Q: The target is a large polyvalent protein-associated domain-containing protein from Eubacteriales, possibly just one domain of it, and the binder is an antibody Fv.

Target: MLGRLISDCEYYLGYGYRDPDKLWAHDEKEQIEKIKKIWLSFSELEKPEWLTWEQIIAYEKEMCK

Starting design: VH: EVQLQQSGPELEKPGASVKISCKASGYAFFMLTFNWVKQSNGKSLEWIGNIAARNGGTSYNQKFKGRATLTVDKSSSTAYMQLKSLTSEDSAVYYCARSLFQGPLLDYWGQGTTLTVSS VL: DIQMTQSPASLSASVGETVTITCRASKNINNRVAWYQQKQGKSPQLLVYNAKKLGEGVPSRFSGSGSGTQFSLKINSLQPEDFGSYYCQHLVNPPVTFGGGTKLEIK

The predicted pose of the binder on its target:
Amino acid sequence: MLGRLISDCEYYLGYGYRDPDKLWAHDEKEQIEKIKKIWLSFSELEKPEWLTWEQIIAYEKEMCK
Amino acid sequence: EVQLQQSGPELEKPGASVKISCKASGYAFFMLTFNWVKQSNGKSLEWIGNIAARNGGTSYNQKFKGRATLTVDKSSSTAYMQLKSLTSEDSAVYYCARSLFQGPLLDYWGQGTTLTVSS
Amino acid sequence: DIQMTQSPASLSASVGETVTITCRASKNINNRVAWYQQKQGKSPQLLVYNAKKLGEGVPSRFSGSGSGTQFSLKINSLQPEDFGSYYCQHLVNPPVTFGGGTKLEIK
């Protein structure tokens, strides 16, 4: 689930040209909120090594202007 | 804030090489793709190529393939464009511009670097 | 490769007028076009992407339109700071190509 949400953000910012219909949530803020919720639901041992909180904030800054 | 700061003007002779830098600040570096654009006579724009910061993956305009080399230095958040075998036709302003995740939208541009090639 | 044909090459207009610059793509690119403004002695800056979406901080007197192969940039009520050069770019796939540019001079 988290991988799909991030992949949609990468497409949105790249070849998707900021089209919210390319996002799972169809909305930039809802997309980021969903990502944050899932990421925070992991224990520290279960946090995915491929995604940091700093990266989530970077997606937010680029997507939620 | 998002900034791309390019190295200063270059004066070279035909046959030489030049290396122009572009330092990114105010970005999450992992998202960046550095695009290089040539502007001739203050008018026409030509895309030279790009390089992804995350993996160093490159794409080149066929006109510049073999003469242009794009690199990145992750530790300094800096991209480089080297152009070799210079001729007077290479006299131009060279821009770096960012896009994200291999997309071609150039939403921020550096200030440009003037290259003069004369005998 | 996709070629972008831009017209006119130059344009003179007075402050307060409305002008339109056009761009034609050599193939259907849906809405995948951007417009850039380059003021004299400055680097290009993004105005419009996806044919009609305004870049951050771009005044509402700028608007883009079109789809398929025909695209327009419209500038309502020209201001002195609007003179300069304008370029279209396709947003489809490498190689990236630009229109030939339009120089807007205010008289």

How does this design sit on the target?

A: All structures and binding effects here are inferred by computation, not measured. Numbering is sequential along each chain, and residues without a VH or VL label belong to the target.

VH Phe30, VH Met31, VH Leu100 and VH Phe101 cover a helical surface around Leu13, Ala58 and Tyr59. VH CDR3 and VL meet the loop carrying Tyr15 and Tyr17. Salt bridges reach Glu10, Arg18, Glu62 and Lys65.

Q: The first trial is VH L100W. What happens?

A: It ranks higher and becomes the reference, the design to beat. Tryptophan keeps leucine's contacts with Leu13 and Glu62, while VH Tyr27 gains Ala58 and Lys61. VH Arg98 loses its Glu62 salt bridge, but like-charge pairings near Arg18 and Glu62 also disappear, so the benefit may be indirect.

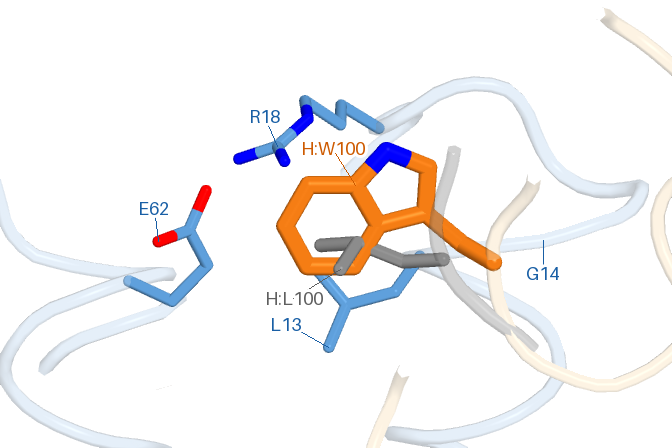
VH L100W, with the old side chain gray, the new one orange, and target Leu13, Gly14, Arg18 and Glu62 blue. Here and below, any dashes link polar atoms that lie close in one sampled model; the text counts only contacts that most of the models share.

Q: What about VH F101R, P104L and L105Y with VL Y49K?

A: Predicted binding is greatly reduced, so the reference stays. No reliable binding arrangement emerges. Putting a charge where VH Phe101 lies against Leu13 and Tyr59 could be costly, but the substitutions cannot be separated.

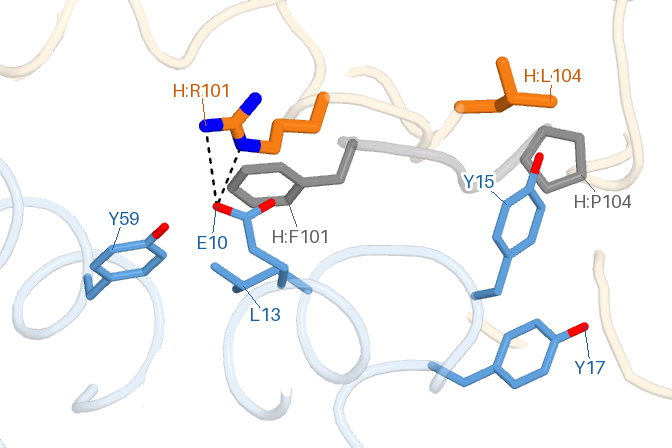
VH F101R and P104L, with target Leu13, Tyr15, Tyr17 and Tyr59.

Q: And VH Q102G with G103A?

A: The pair is expected to enhance affinity, and both carry forward. Glycine gives up glutamine's packing against Tyr15 but keeps the backbone hydrogen bond. Alanine turns a glancing contact into packing against Gly14, Tyr15 and Tyr17, suggesting that its methyl fills a small hollow.

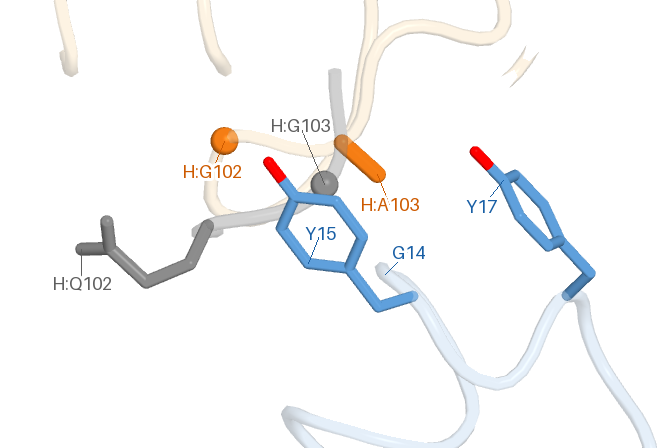
VH Q102G and G103A, with target Gly14, Tyr15 and Tyr17.

Q: How does VH R54K with A103G fare?

A: It ranks lower and is dropped. Lysine preserves the Glu10 salt bridge, whereas glycine loses alanine's close fit against the loop, the likelier cause.

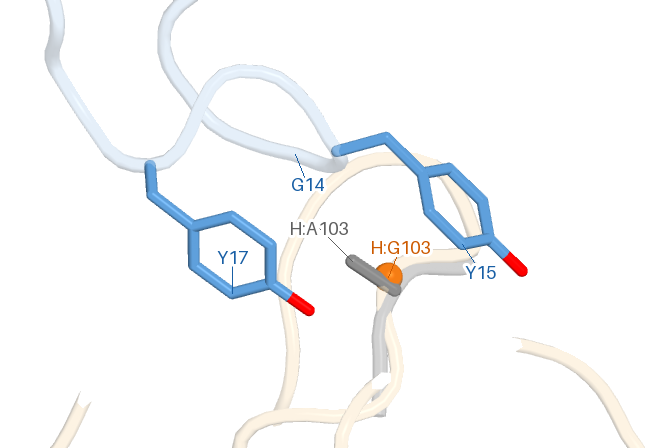
VH A103G, with target Gly14, Tyr15 and Tyr17.

Q: What does VH P104L do alone?

A: The predicted effect is negative, so proline stays. Proline rests against Tyr15, but leucine finds no lasting contact. Tyr17 also loses its packing with VH Ala103 and its hydrogen bond to the VL Leu91 backbone, suggesting a disturbed loop fit.

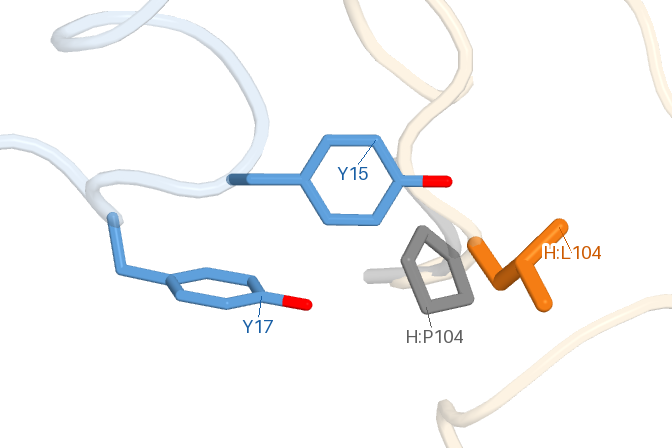
VH P104L, with target Tyr15 and Tyr17.

Q: And VH A103V?

A: This substitution is expected to reduce affinity sharply and is rejected. Valine still meets Gly14 and Tyr15 but loses Tyr17. Its branched side chain is probably too bulky for the space alanine occupies.

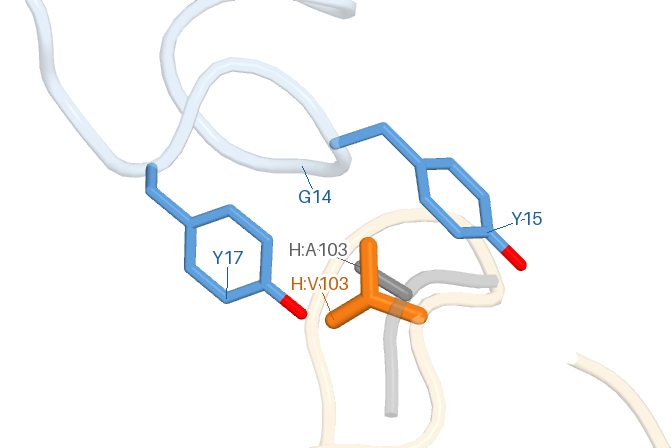
VH A103V, with target Gly14, Tyr15 and Tyr17.

Q: What comes of VH Y27F, W100L and P104L with VL N31K?

A: Predicted binding is improved, making this the reference. VH Leu104 now keeps proline's Tyr15 contact and adds a backbone hydrogen bond to Tyr17. Unlike proline, leucine has a backbone NH to donate, but it ranks lower alone, so any benefit seems to depend on context.

VH Leu100 touches Leu13 but leaves Glu62, which gains VH Met31 packing and the VH Arg98 salt bridge. VH Phe27 loses tyrosine's contacts with Ala58 and Lys61, and VL position 31 has no stable contact either way. No single substitution can take the credit.

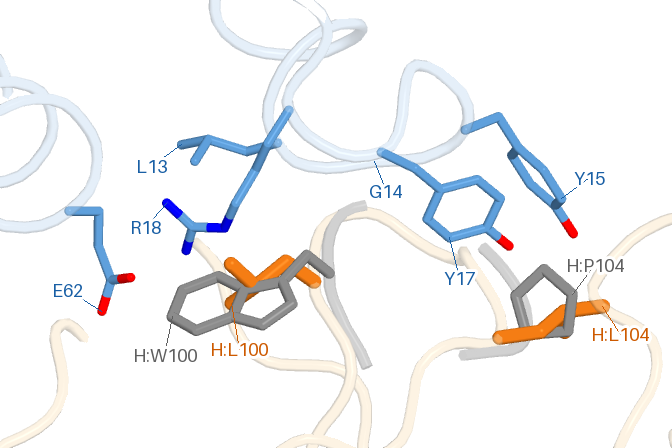
VH W100L and P104L, with target Leu13, Tyr15, Tyr17 and Glu62.

Q: What about VH L105E with VL Y49K, L91F and N93G?

A: That trial ranks far lower and is discarded. VH Glu105 and VL Lys49 give up packing against Tyr17, and the lysine sits near positively charged Arg18. VL Phe91 retains the Tyr17 contacts, while VL Gly93 loses a faint touch on Tyr15. Replacing Tyr17's hydrophobic neighbors with charges plausibly hurts.

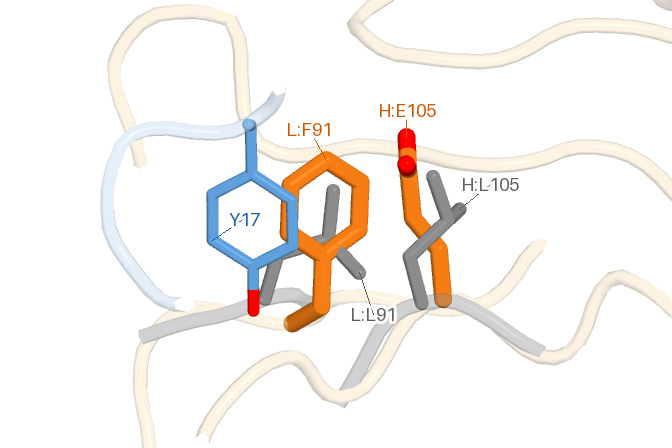
VL L91F and VH L105E, with target Tyr17.

Q: And VH A103T with VL R32W?

A: The predicted effect is strongly negative, and neither is kept. Threonine retains alanine's contacts but branches like valine, so it may crowd the loop. Tryptophan still lies against Tyr17 but loses arginine's hydrogen bond to the Tyr15 backbone. Either could contribute.

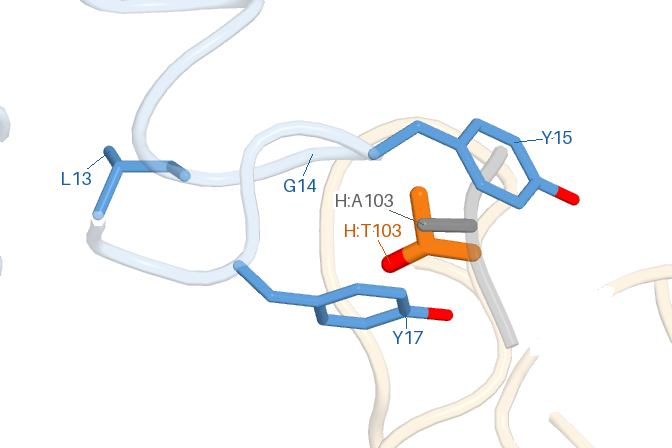
VH A103T, with target Leu13, Gly14, Tyr15 and Tyr17.

Q: How about VH R54G with VL K53L?

A: Predicted binding is essentially unchanged, and the reference stands. Glycine removes the Glu10 salt bridge, and leucine loses lysine's marginal contacts with Tyr17, Arg18 and Asp19. These interactions appear dispensable.

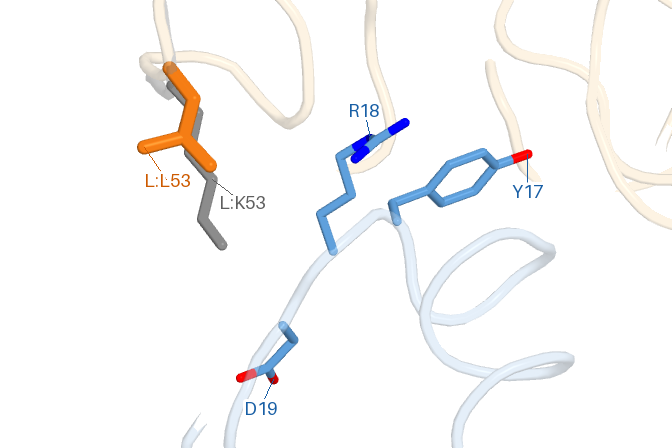
VL K53L, with target Tyr17, Arg18 and Asp19.

Q: What follows from VH F30L and A103V with VL L91K and P94K?

A: They are expected to reduce affinity greatly, and none is retained. The binder cannot be placed with confidence, so its new contacts are unknown. The valine is already suspect, and swapping VL Leu91 for a charge beside Tyr17 may add to the cost.

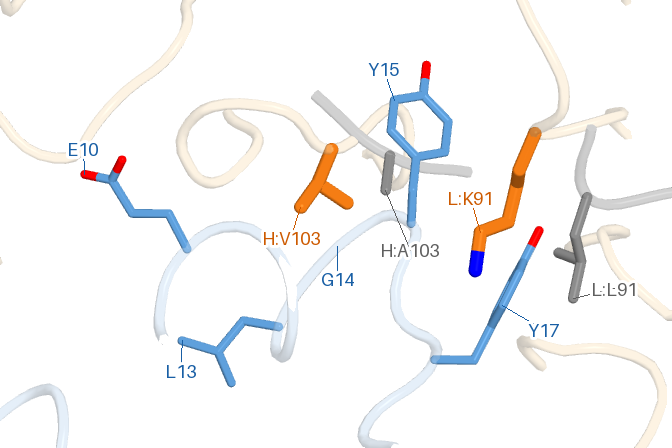
VH A103V and VL L91K, with target Gly14, Tyr15 and Tyr17.

Q: And VH R54E, R98N, F101R and G102V?

A: This set ranks far lower and is dropped, with no dependable model of the complex. It replaces the salt-bridge partners of Glu10 and Glu62, removes the ring against Leu13 and Tyr59, and adds bulk beside Tyr15. The cause cannot be narrowed down.

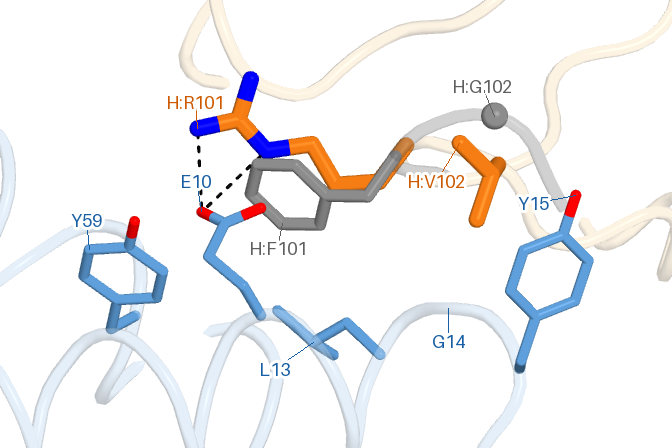
VH F101R and G102V, with target Glu10, Leu13, Tyr15 and Tyr59.

Q: What does VH R54K with VL N50G do?

A: The predicted effect is about neutral, leaving the reference in place. Lysine maintains the Glu10 bridge, and glycine removes only a light touch on Tyr17. Elsewhere, VL Lys53 gains a hydrogen bond to the Tyr17 backbone, while VL Glu56 loses its Lys65 bridge.

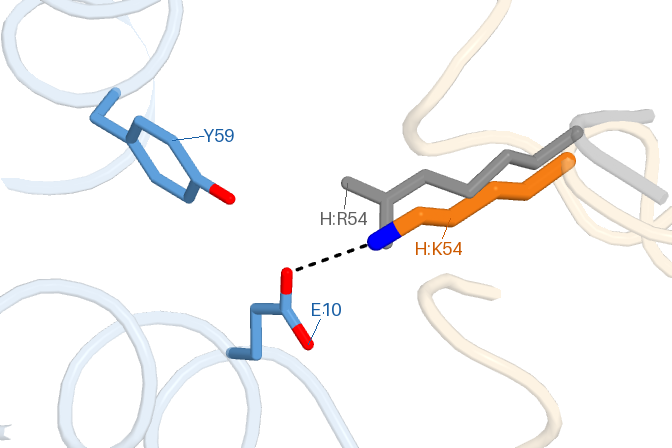
VH R54K, with target Glu10 and Tyr59.

Q: And VH L105Y?

A: Predicted binding is reduced, so leucine stays. Tyrosine keeps the Tyr17 contact and adds a hydrogen bond to Arg18, but VH Ala103 loses its packing against Tyr15 and Tyr17, and VH Leu104 against Tyr15. The new bond apparently cannot repay the poorer fit.

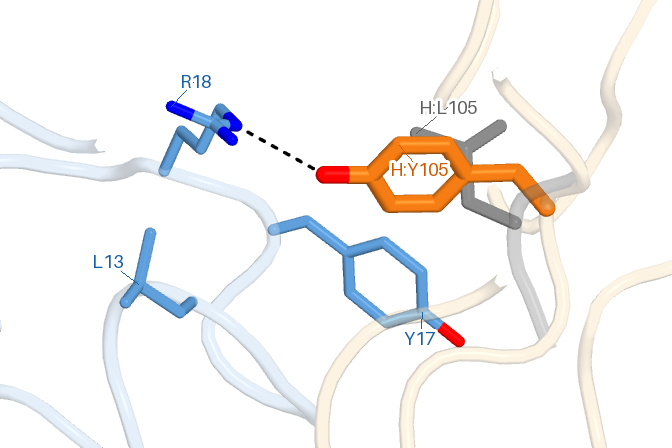
VH L105Y, with target Leu13, Tyr17 and Arg18.

Q: How do VL R32Y and E56N fare?

A: The pair ranks about level and is not adopted. Tyrosine preserves the packing against Tyr17, but the hydrogen bond to Tyr15 and the Lys65 salt bridge go. A new hydrogen bond from VL Asn50 to the Tyr17 backbone may compensate.

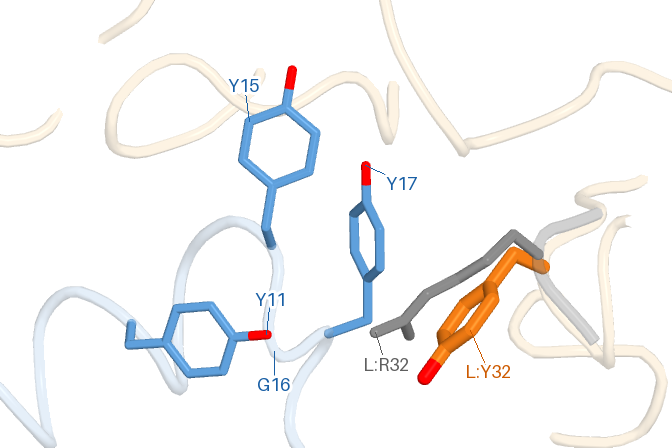
VL R32Y, with target Tyr11, Tyr15, Gly16 and Tyr17.

Q: What about VL K53F?

A: Expected affinity is much the same, so lysine remains. It only grazes Tyr17, Arg18 and Asp19, and phenylalanine makes no persistent contact, consistent with a peripheral position.

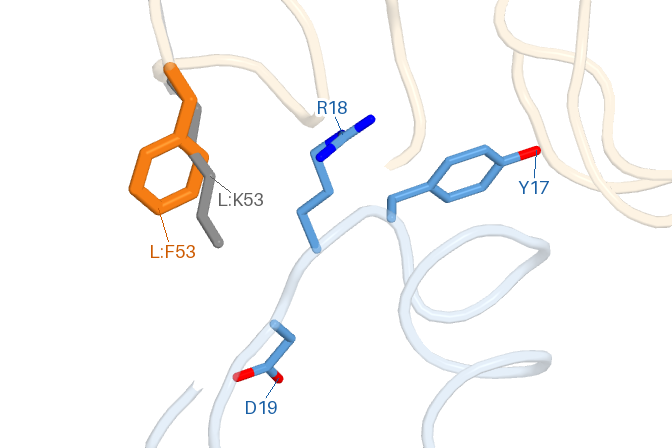
VL K53F, with target Tyr17, Arg18 and Asp19.

Q: And VH R54K alone?

A: Predicted binding is effectively unchanged, and the reference holds. Either positive side chain pairs with Glu10. This points to VH A103G as the cause of the earlier paired loss, although the background differs.

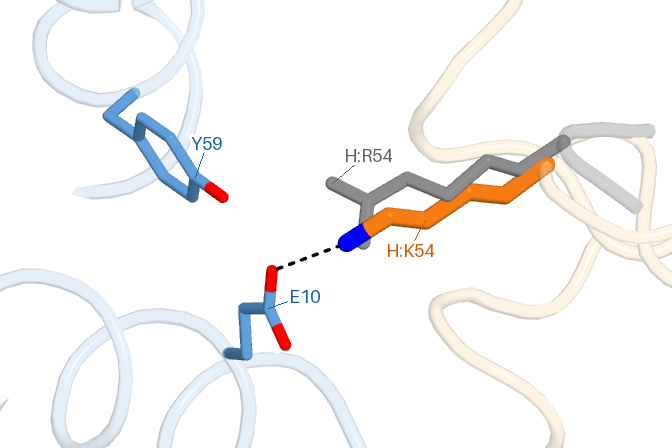
VH R54K, with target Glu10 and Tyr59.

Q: Which design is best overall?

A: The reference carrying VH Y27F, Q102G, G103A and P104L with VL N31K. It ranks far higher than the start, and its interface is confidently predicted.

Final design: VH: EVQLQQSGPELEKPGASVKISCKASGFAFFMLTFNWVKQSNGKSLEWIGNIAARNGGTSYNQKFKGRATLTVDKSSSTAYMQLKSLTSEDSAVYYCARSLFGALLLDYWGQGTTLTVSS VL: DIQMTQSPASLSASVGETVTITCRASKNINKRVAWYQQKQGKSPQLLVYNAKKLGEGVPSRFSGSGSGTQFSLKINSLQPEDFGSYYCQHLVNPPVTFGGGTKLEIK

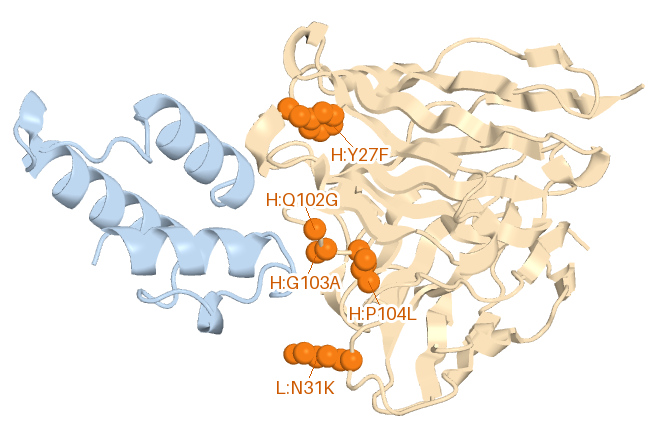
The final complex, with the target pale blue, the binder pale orange and side chains that differ from the start as orange spheres.

Q: What does this target want from a binder?

A: The predictions favor a close fit around Gly14, Tyr15 and Tyr17. Alanine suits VH position 103, where glycine seems too small and branched residues too bulky. VH Gly102, VH Leu104 and VL Leu91 supply backbone hydrogen bonds, though VH Leu104 is favored only alongside other substitutions. VH Leu105, VL Tyr49 and VL Arg32 complete the packing around Tyr17.

On the helices, the favored designs keep hydrophobic side chains at VH positions 30, 31, 100 and 101. The Glu10 and Lys65 salt bridges appear to matter less. The predictions argue against tyrosine at VH position 105 and, from combined substitutions only, against charges replacing VH Phe101 or the hydrophobic residues around Tyr17.